Substitutions in a minibinder against large ribosomal subunit protein uL23c

The target was large ribosomal subunit protein uL23c.

Target sequence: MRLDQIKKLVVTEKSVRLFENQQYVFDVDPSLNKTEIRNFVEKHFKVNVTSVNTHRLPSKRTKGRTKATKRAIVTLAPGNSLSILGEQGLETQSNQ

Starting binder sequence: SHEEKEEILRRLARLSRKFKKLRKKSKDKKIKRIIRKILRQMRKEQYILEEIEDEDDEEKLYILMFFLNFFEEFFKIIRKLIRRNQ

Here is the predicted structure of the unmutated complex.
């Protein structure tokens, strides 16, 4: 599996609510399945993934220059957030 | 590379300052809390990057750039939300 198969994190006005609920939306290569997406996120972001829901985005209105894209909604375990190190839970400086 | 590492650190510091200023402008407690979470996450990325001994680790640098781009876009959206709540 290649790193560039995970194309971007989707950021919209709704992303603020998803971020509060430990949910992140990725645009990924359509060839990836849920297991591959889960493994990528868990390994590279060092988090526990509770669920992955996917759907394909249609190639709308735009001519064939737009590549097909699969959208994945990844839900993390409580207290987890995306980072290189991950949310390890014990690294805290307790005072905010 | 060392140059890539330094560029990422510089961009993280700049964005952190932008988020801190944006937090002061907002009167919405939910938005302030979200910004605080983002700032905390960016600090974690800075610590990780500063401790990387293999500056040629392409995967880690790619993921860091991925986060940096995400945070920059998120900043734009939060700024819009703050303006609309005025």
């Amino acid at each position: 599996m290649r790193l560039d198969q995970i194309k971007k994190l989707v950021v919209t006005e709704k992303s603020v609510r998803l971020f509060e609920n430990q949910q992140y939306v990725f645009d990924v290569d359509p060839s990836l399945n849920k297991t591959e997406i889960r493994n990528f996120v868990e390994k590279h972001f060092k988090v526990n993934v509770t669920s992955v829901n996917t759907h394909r985005l249609p190639s709308k209105r735009t001519k064939g220059r737009t590549k097909a894209t699969k959208r994945a909604i990844v839900t993390l375990a409580p207290g987890n957030s995306l980072s290189i190190l991950g949310e390890q839970g014990l690294e805290t400086q307790s005072n905010q | 590379s060392h140059e890539e590492k330094e560029e990422i650190l510089r961009r993280l510091a700049r964005l952190s300052r932008k988020f801190k200023k944006l937090r002061k402008k907002s009167k919405d407690k939910k938005i302030k809390r979200i910004i605080r979470k983002i700032l905390r996450q960016m600090r974690k990325e800075q610590y990780i990057l500063e401790e990387i001994e293999d500056e040629d680790d392409e995967e880690k640098l790619y993921i860091l750039m991925f986060f940096l781009n995400f945070f920059e876009e998120f900043f734009k959206i939060i700024r819009k939300l703050i303006r609309r709540n005025q």

All structures and binding outcomes here are computed predictions, and none comes from an experiment.

1. Compared with the starting sequence, the variant carrying F to M at position 66 and I to Y at position 77 showed a predicted gain in affinity. In the binder's third helix, M66 kept the old ring's contacts with target I6, K8, L9 and F26 but gave up F45. Y77 still lay against target V11 and E13, exchanging T12 for V16. Either change could have improved the fit, and both entered the parent sequence.

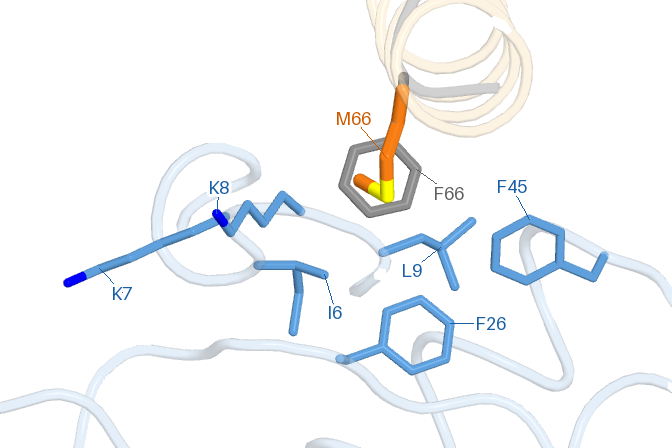
F to M at position 66 near target I6, K8, L9, F26 and F45, with the old side chain gray, the new one orange and target residues blue. In every panel, a dashed line is a polar contact in that particular model; only those that persist from model to model count as bonds in the text.

2. With Q to M at position 41, the binder was predicted to bind more strongly than the parent sequence. The glutamine, in the second helix, had only grazed target L82 and S83, whereas methionine settled against target F19. A flexible nonpolar chain probably suited that aromatic ring better than an amide did. M41 was carried forward.

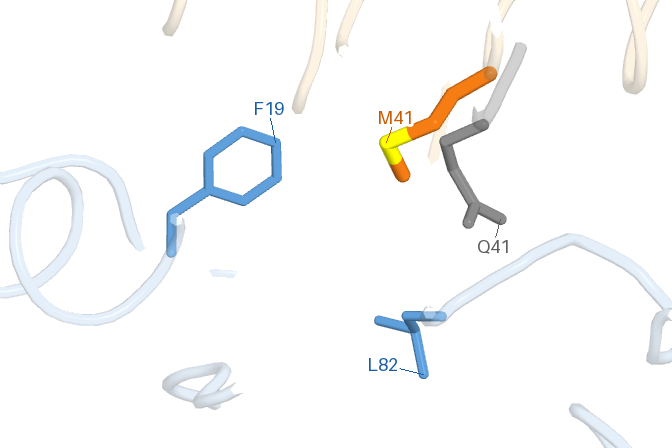
Q to M at position 41, with target F19 and L82.

3. Substituting M to H at position 66 made the binder a much looser partner in the model. Methionine had rested on target I6 and K8, but histidine hardly reached them, and binder Y62 lost its hydrogen bond to the I6 backbone. A polar ring seemed a poor replacement for nonpolar packing here, and M66 stayed.

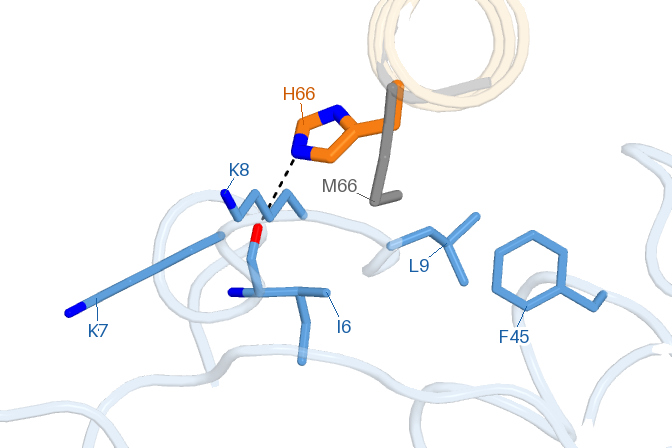
M to H at position 66, with target I6, K7, K8, L9 and F45.

4. Relative to the parent sequence, the variant with M to D at position 41 and F to Y at position 74 lost predicted affinity. Aspartate gave up the contact with target F19, while tyrosine kept target V16 and F19 but lost V11. The binder shifted, breaking its R33 salt bridge to target E20. Both substitutions brought polar groups to a nonpolar surface, so either could have been responsible, and neither was kept.

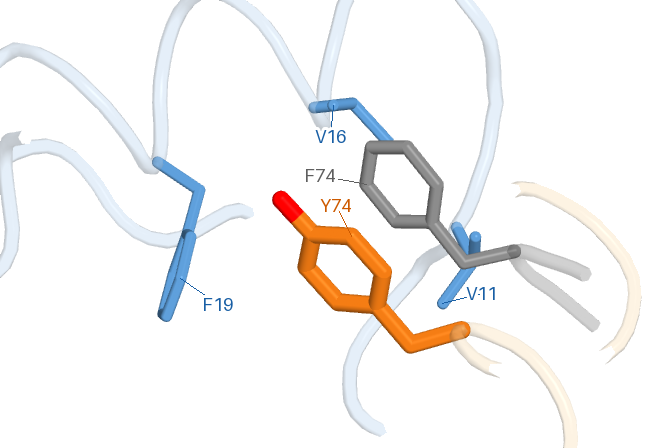
F to Y at position 74, with target V11, V16 and F19.

5. The variant combining K to E at position 30 with R to D at position 33 was predicted to bind more weakly. Both original side chains had formed salt bridges from the second helix to target E20, and neither acid held any lasting contact. Replacing attraction with like charges was the likely cost, and the parent sequence stood.

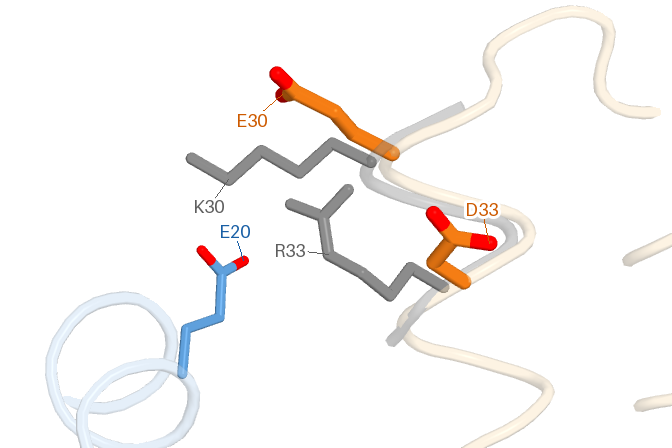
K to E at position 30 and R to D at position 33, with target E20.

6. Introducing E to Q at position 45 and E to D at position 73 left the binder an essentially unchanged partner in the prediction. Q45 let go of target I84, while the shorter D73 still reached target V11. New contacts from binder M41 to target L82 and binder K44 to target S83 may have offset the loss. The pair was not adopted.

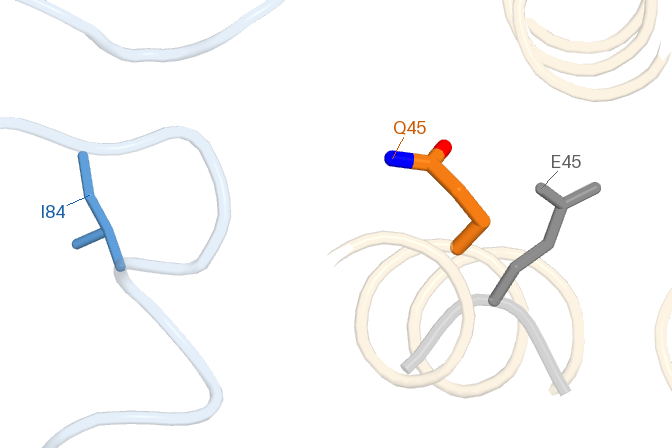
E to Q at position 45, with target I84.

7. Against the parent sequence, the variant carrying F to M at position 70 and Y to R at position 77 showed a large loss of predicted affinity. M70 retained target L9 and V11 but not F19. R77 hydrogen-bonded to the target's V11 backbone and touched T12, yet abandoned E13 and V16. The binder's salt bridges to target E20 also disappeared. Losing the aromatic rings may have unsettled the interface, though their separate effects were unresolved, and both were retained.

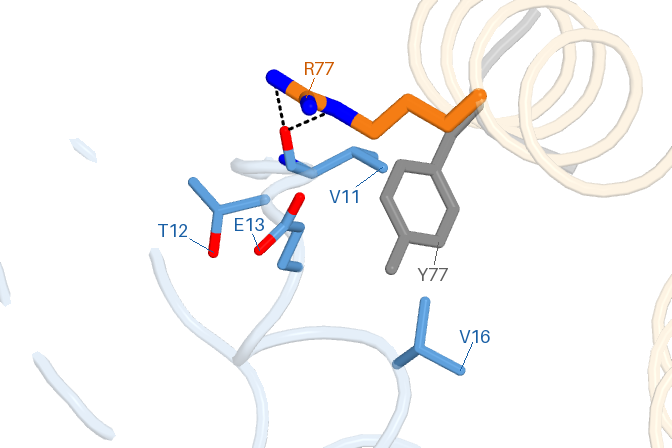
Y to R at position 77, with target V11, T12, E13 and V16.

8. With K to R at position 30 and I to L at position 63, the binder was predicted to bind more strongly. Arginine preserved the salt bridge to target E20. Leucine, in the third helix, kept target H44 and F45 and added I84, perhaps because branching farther from the backbone fitted this site better. The credit could not be divided, and both joined the parent sequence.

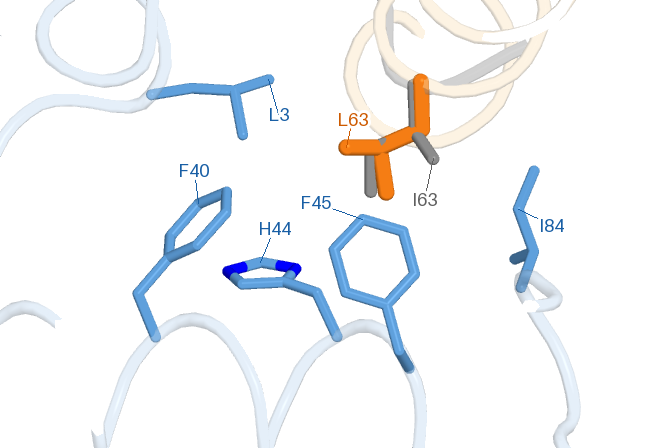
I to L at position 63, with target L3, F40, H44, F45 and I84.

9. Substituting I to T at position 38 and L to F at position 64 gave the target a looser partner in the model. Threonine only brushed target F19, where isoleucine had packed, and phenylalanine met target I84 just as leucine had. Thinner cover on F19 or an awkward fit of the larger ring could have explained it. Both were discarded.

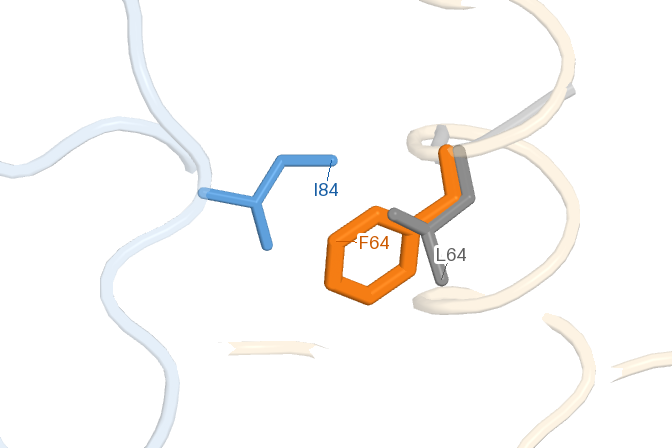
L to F at position 64, with target I84.

10. Compared with the parent sequence, the variant carrying F to P at position 70 suffered a steep drop in predicted affinity. Proline still touched target L9 and V11 but lost F19, and binder R30 switched its salt bridge from target E20 to E13. Proline lacks the backbone NH needed within a helix, so it probably strained the third helix as well as removing a broad packing surface. F70 stayed.

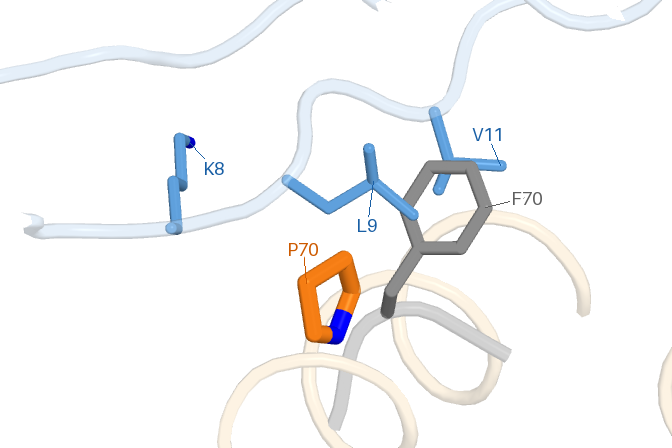
F to P at position 70, with the old binder superposed on the new pose and target K8, L9 and V11 shown.

11. The variant with Y to R at position 47 was predicted to bind about as strongly as the parent sequence. Neither side chain made a persistent contact with the target from this point on the second helix, so the added charge presumably had little to act on. Y47 remained.

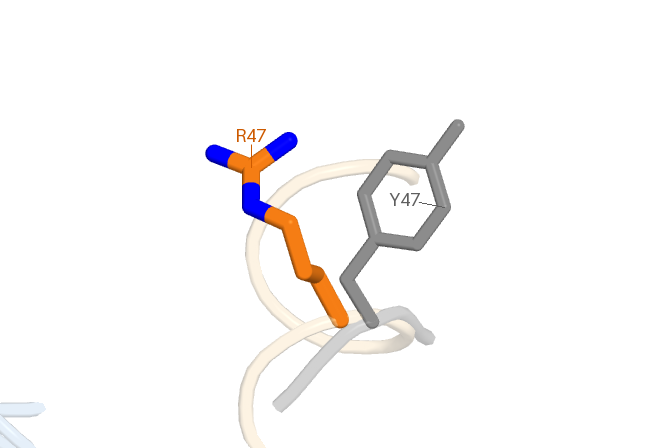
Y to R at position 47, with no target residue close enough to show.

12. Introducing K to E at position 44 and F to T at position 70 made the binder a looser predicted partner. Lysine had leaned on target S83, and glutamate hydrogen-bonded to it and touched L85. Threonine, however, held only target L9, losing V11 and F19, and binder L63 slipped off target F45 and I84. The other results at position 70 made the missing ring the likelier cause, though it was not isolated. Neither substitution was kept.

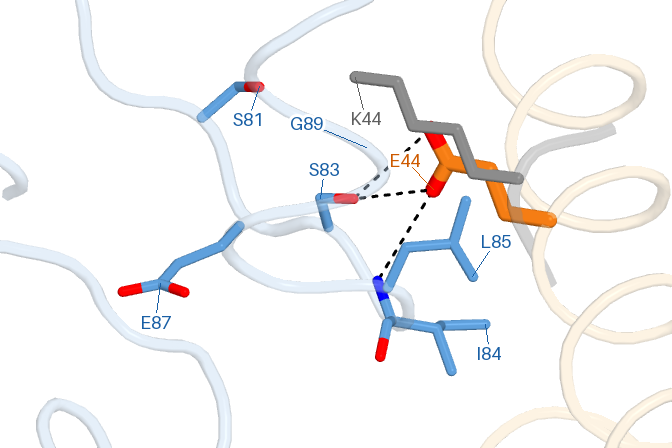
K to E at position 44, with target S81, S83, I84, L85, E87 and G89.

13. Relative to the parent sequence, the variant with M to I at position 41 and K to N at position 44 showed lower predicted affinity. Isoleucine kept target F19 and added S81, but the shorter asparagine only skimmed target S83. Binder K37 lost its hydrogen bond to the target's F19 backbone, and binder F70 lost contact with that residue too. Those indirect losses may have outweighed the new packing, and the pair was dropped.

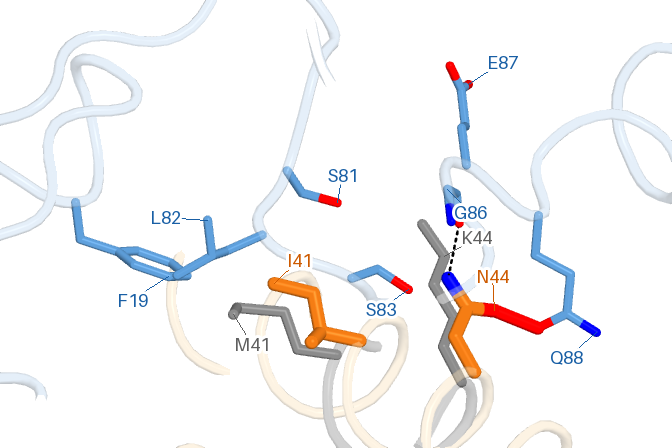
K to N at position 44 and M to I at position 41, with target F19, S81, L82, S83, G86, E87 and Q88.

14. With K to G at position 37, the binder was predicted to bind more weakly. The lysine had lain against target F19 while hydrogen-bonding to its backbone and to target Q22. Glycine scarcely touched F19 and may also have loosened the second helix. K37 was retained.

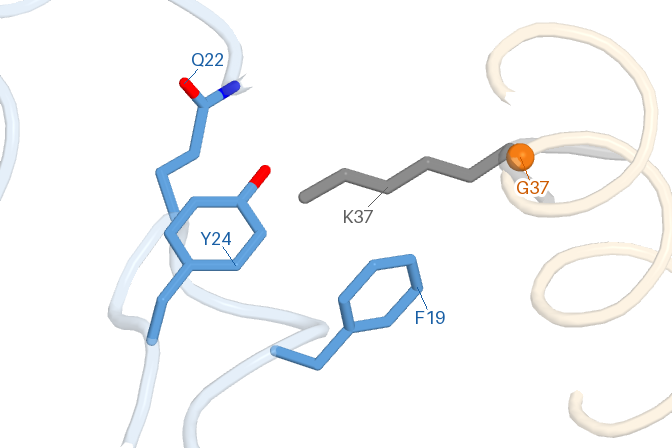
K to G at position 37, with target F19, Q22 and Y24.

15. Substituting E to A at position 51 left the target with a much the same partner in the model. This second-helix position had no stable target contact before or after, which probably explained why removing the charge mattered so little. The parent sequence kept E51.

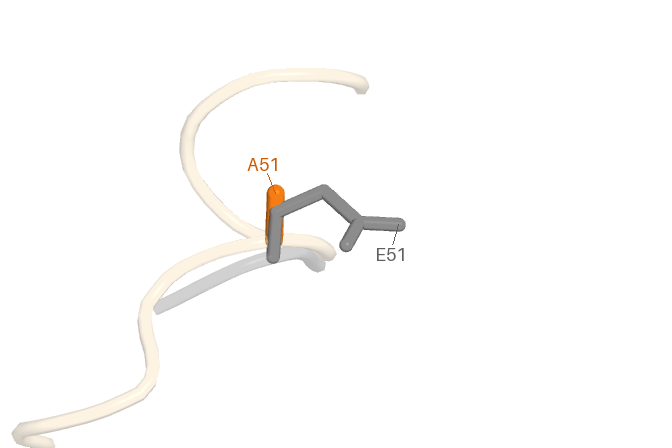
E to A at position 51, with no target residue near enough to draw.

16. Compared with the parent sequence, the variant carrying K to A at position 25 showed no appreciable change in predicted affinity. The site lay in the first helix, where neither residue engaged the target, so there was apparently no interaction to lose. The substitution was not taken up.

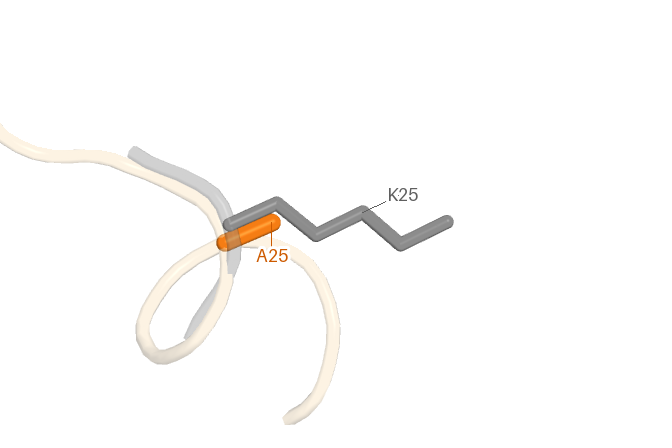
K to A at position 25, with no target residue in drawing range.

17. The variant combining I to T at position 38 with F to M at position 74 was predicted to bind about as well as the parent sequence. T38 again made only glancing contact with target F19, and M74 kept target V16 and F19 while losing V11. That T38 was tolerated here cast suspicion on F64 in variant 9, without proving it responsible. The parent sequence was unchanged.

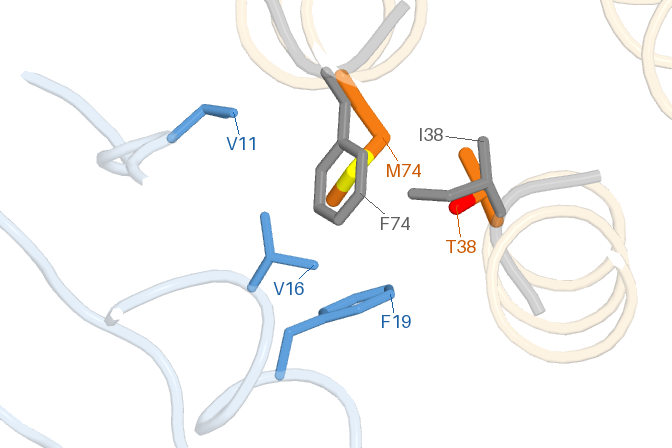
F to M at position 74 and I to T at position 38, with target V11, V16 and F19.

18. Introducing I to E at position 48 and F to L at position 67 made the binder a tighter predicted partner. Glutamate kept target L85 and traded I84 for G86. Leucine held only target I84, where phenylalanine had also reached L9, F45, L82 and S83. Meanwhile binder E45 gained a hydrogen bond to the target's L85 backbone, and binder L49 packed against that residue. The smaller side chain at 67 may have let this loop settle against the second helix, but the contacts did not establish that. Both substitutions were carried forward.

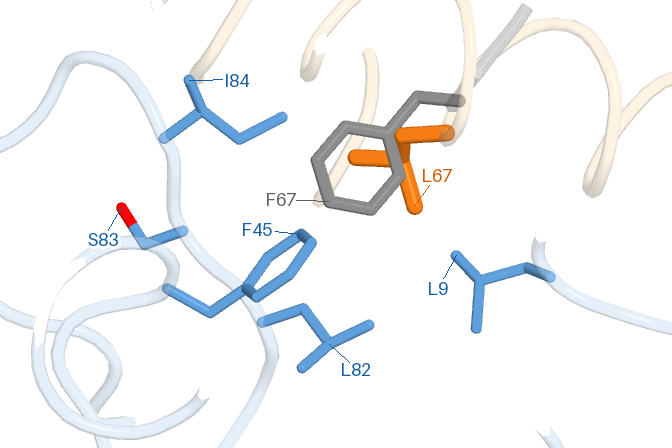
F to L at position 67, with target L9, F45, L82, S83 and I84.

19. Against the new parent sequence, the variant with F to M at position 74 showed about the same predicted affinity. Methionine kept target V16 and F19 and exchanged S15 for V11, suggesting that nonpolar bulk mattered more here than aromaticity. F74 stayed.

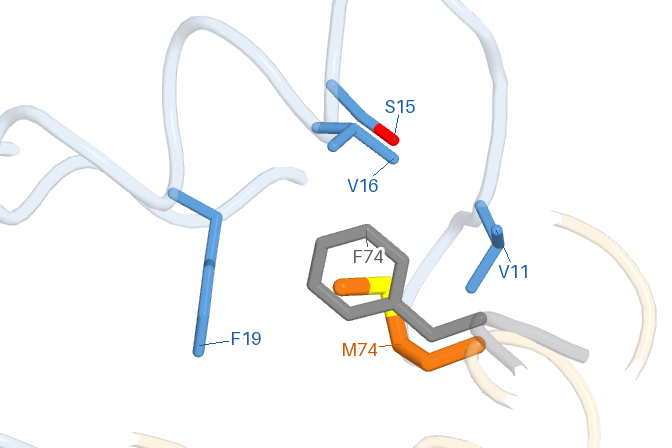
F to M at position 74, with target V11, S15, V16 and F19.

The best design was variant 18, which carried R30, M41, E48, L63, M66, L67 and Y77 in place of the starting residues. It was predicted to bind far better than the starting binder, and its interface was modelled with confidence.

Final binder sequence: SHEEKEEILRRLARLSRKFKKLRKKSKDKRIKRIIRKILRMMRKEQYELEEIEDEDDEEKLYLLMMLLNFFEEFFKYIRKLIRRNQ

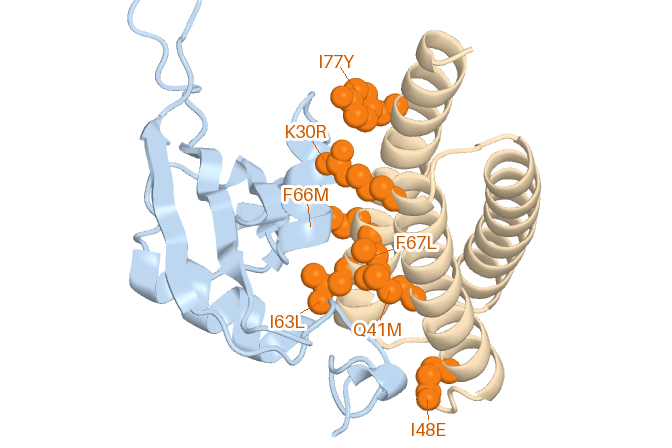
The final complex, with the target pale blue, the binder pale orange and side chains that differ from the start as orange spheres.

The predictions favored a largely nonpolar face built from the binder's second and third helices. Around target V16 and F19, they favored methionine at binder position 41 and phenylalanine or methionine at 74, alongside I34. Along target I6 to E13, the best design used methionine at 66, phenylalanine at 70 and tyrosine at 77. Leucines at 63, 64 and 67 gathered around target I84, with L63 also reaching F40, H44 and F45. Several of these choices arrived in pairs, so their individual worth remained uncertain.

At the edges, the predictions favored basic residues at binder positions 30 and 33 near target E20, and lysine at 37 beside target F19 and Q22. In the best design, binder E45 hydrogen-bonded to the backbone of target I84 and L85. Binder positions 25, 47 and 51 tolerated the substitutions tried. The changes to avoid, on these predictions, were histidine at 66, glycine at 37, proline at 70 and paired acids facing target E20. Every variant that gave up F70 fared worse, and added polarity at 41 and 74 or extra bulk at 64 was also suspect, though tested only alongside other changes.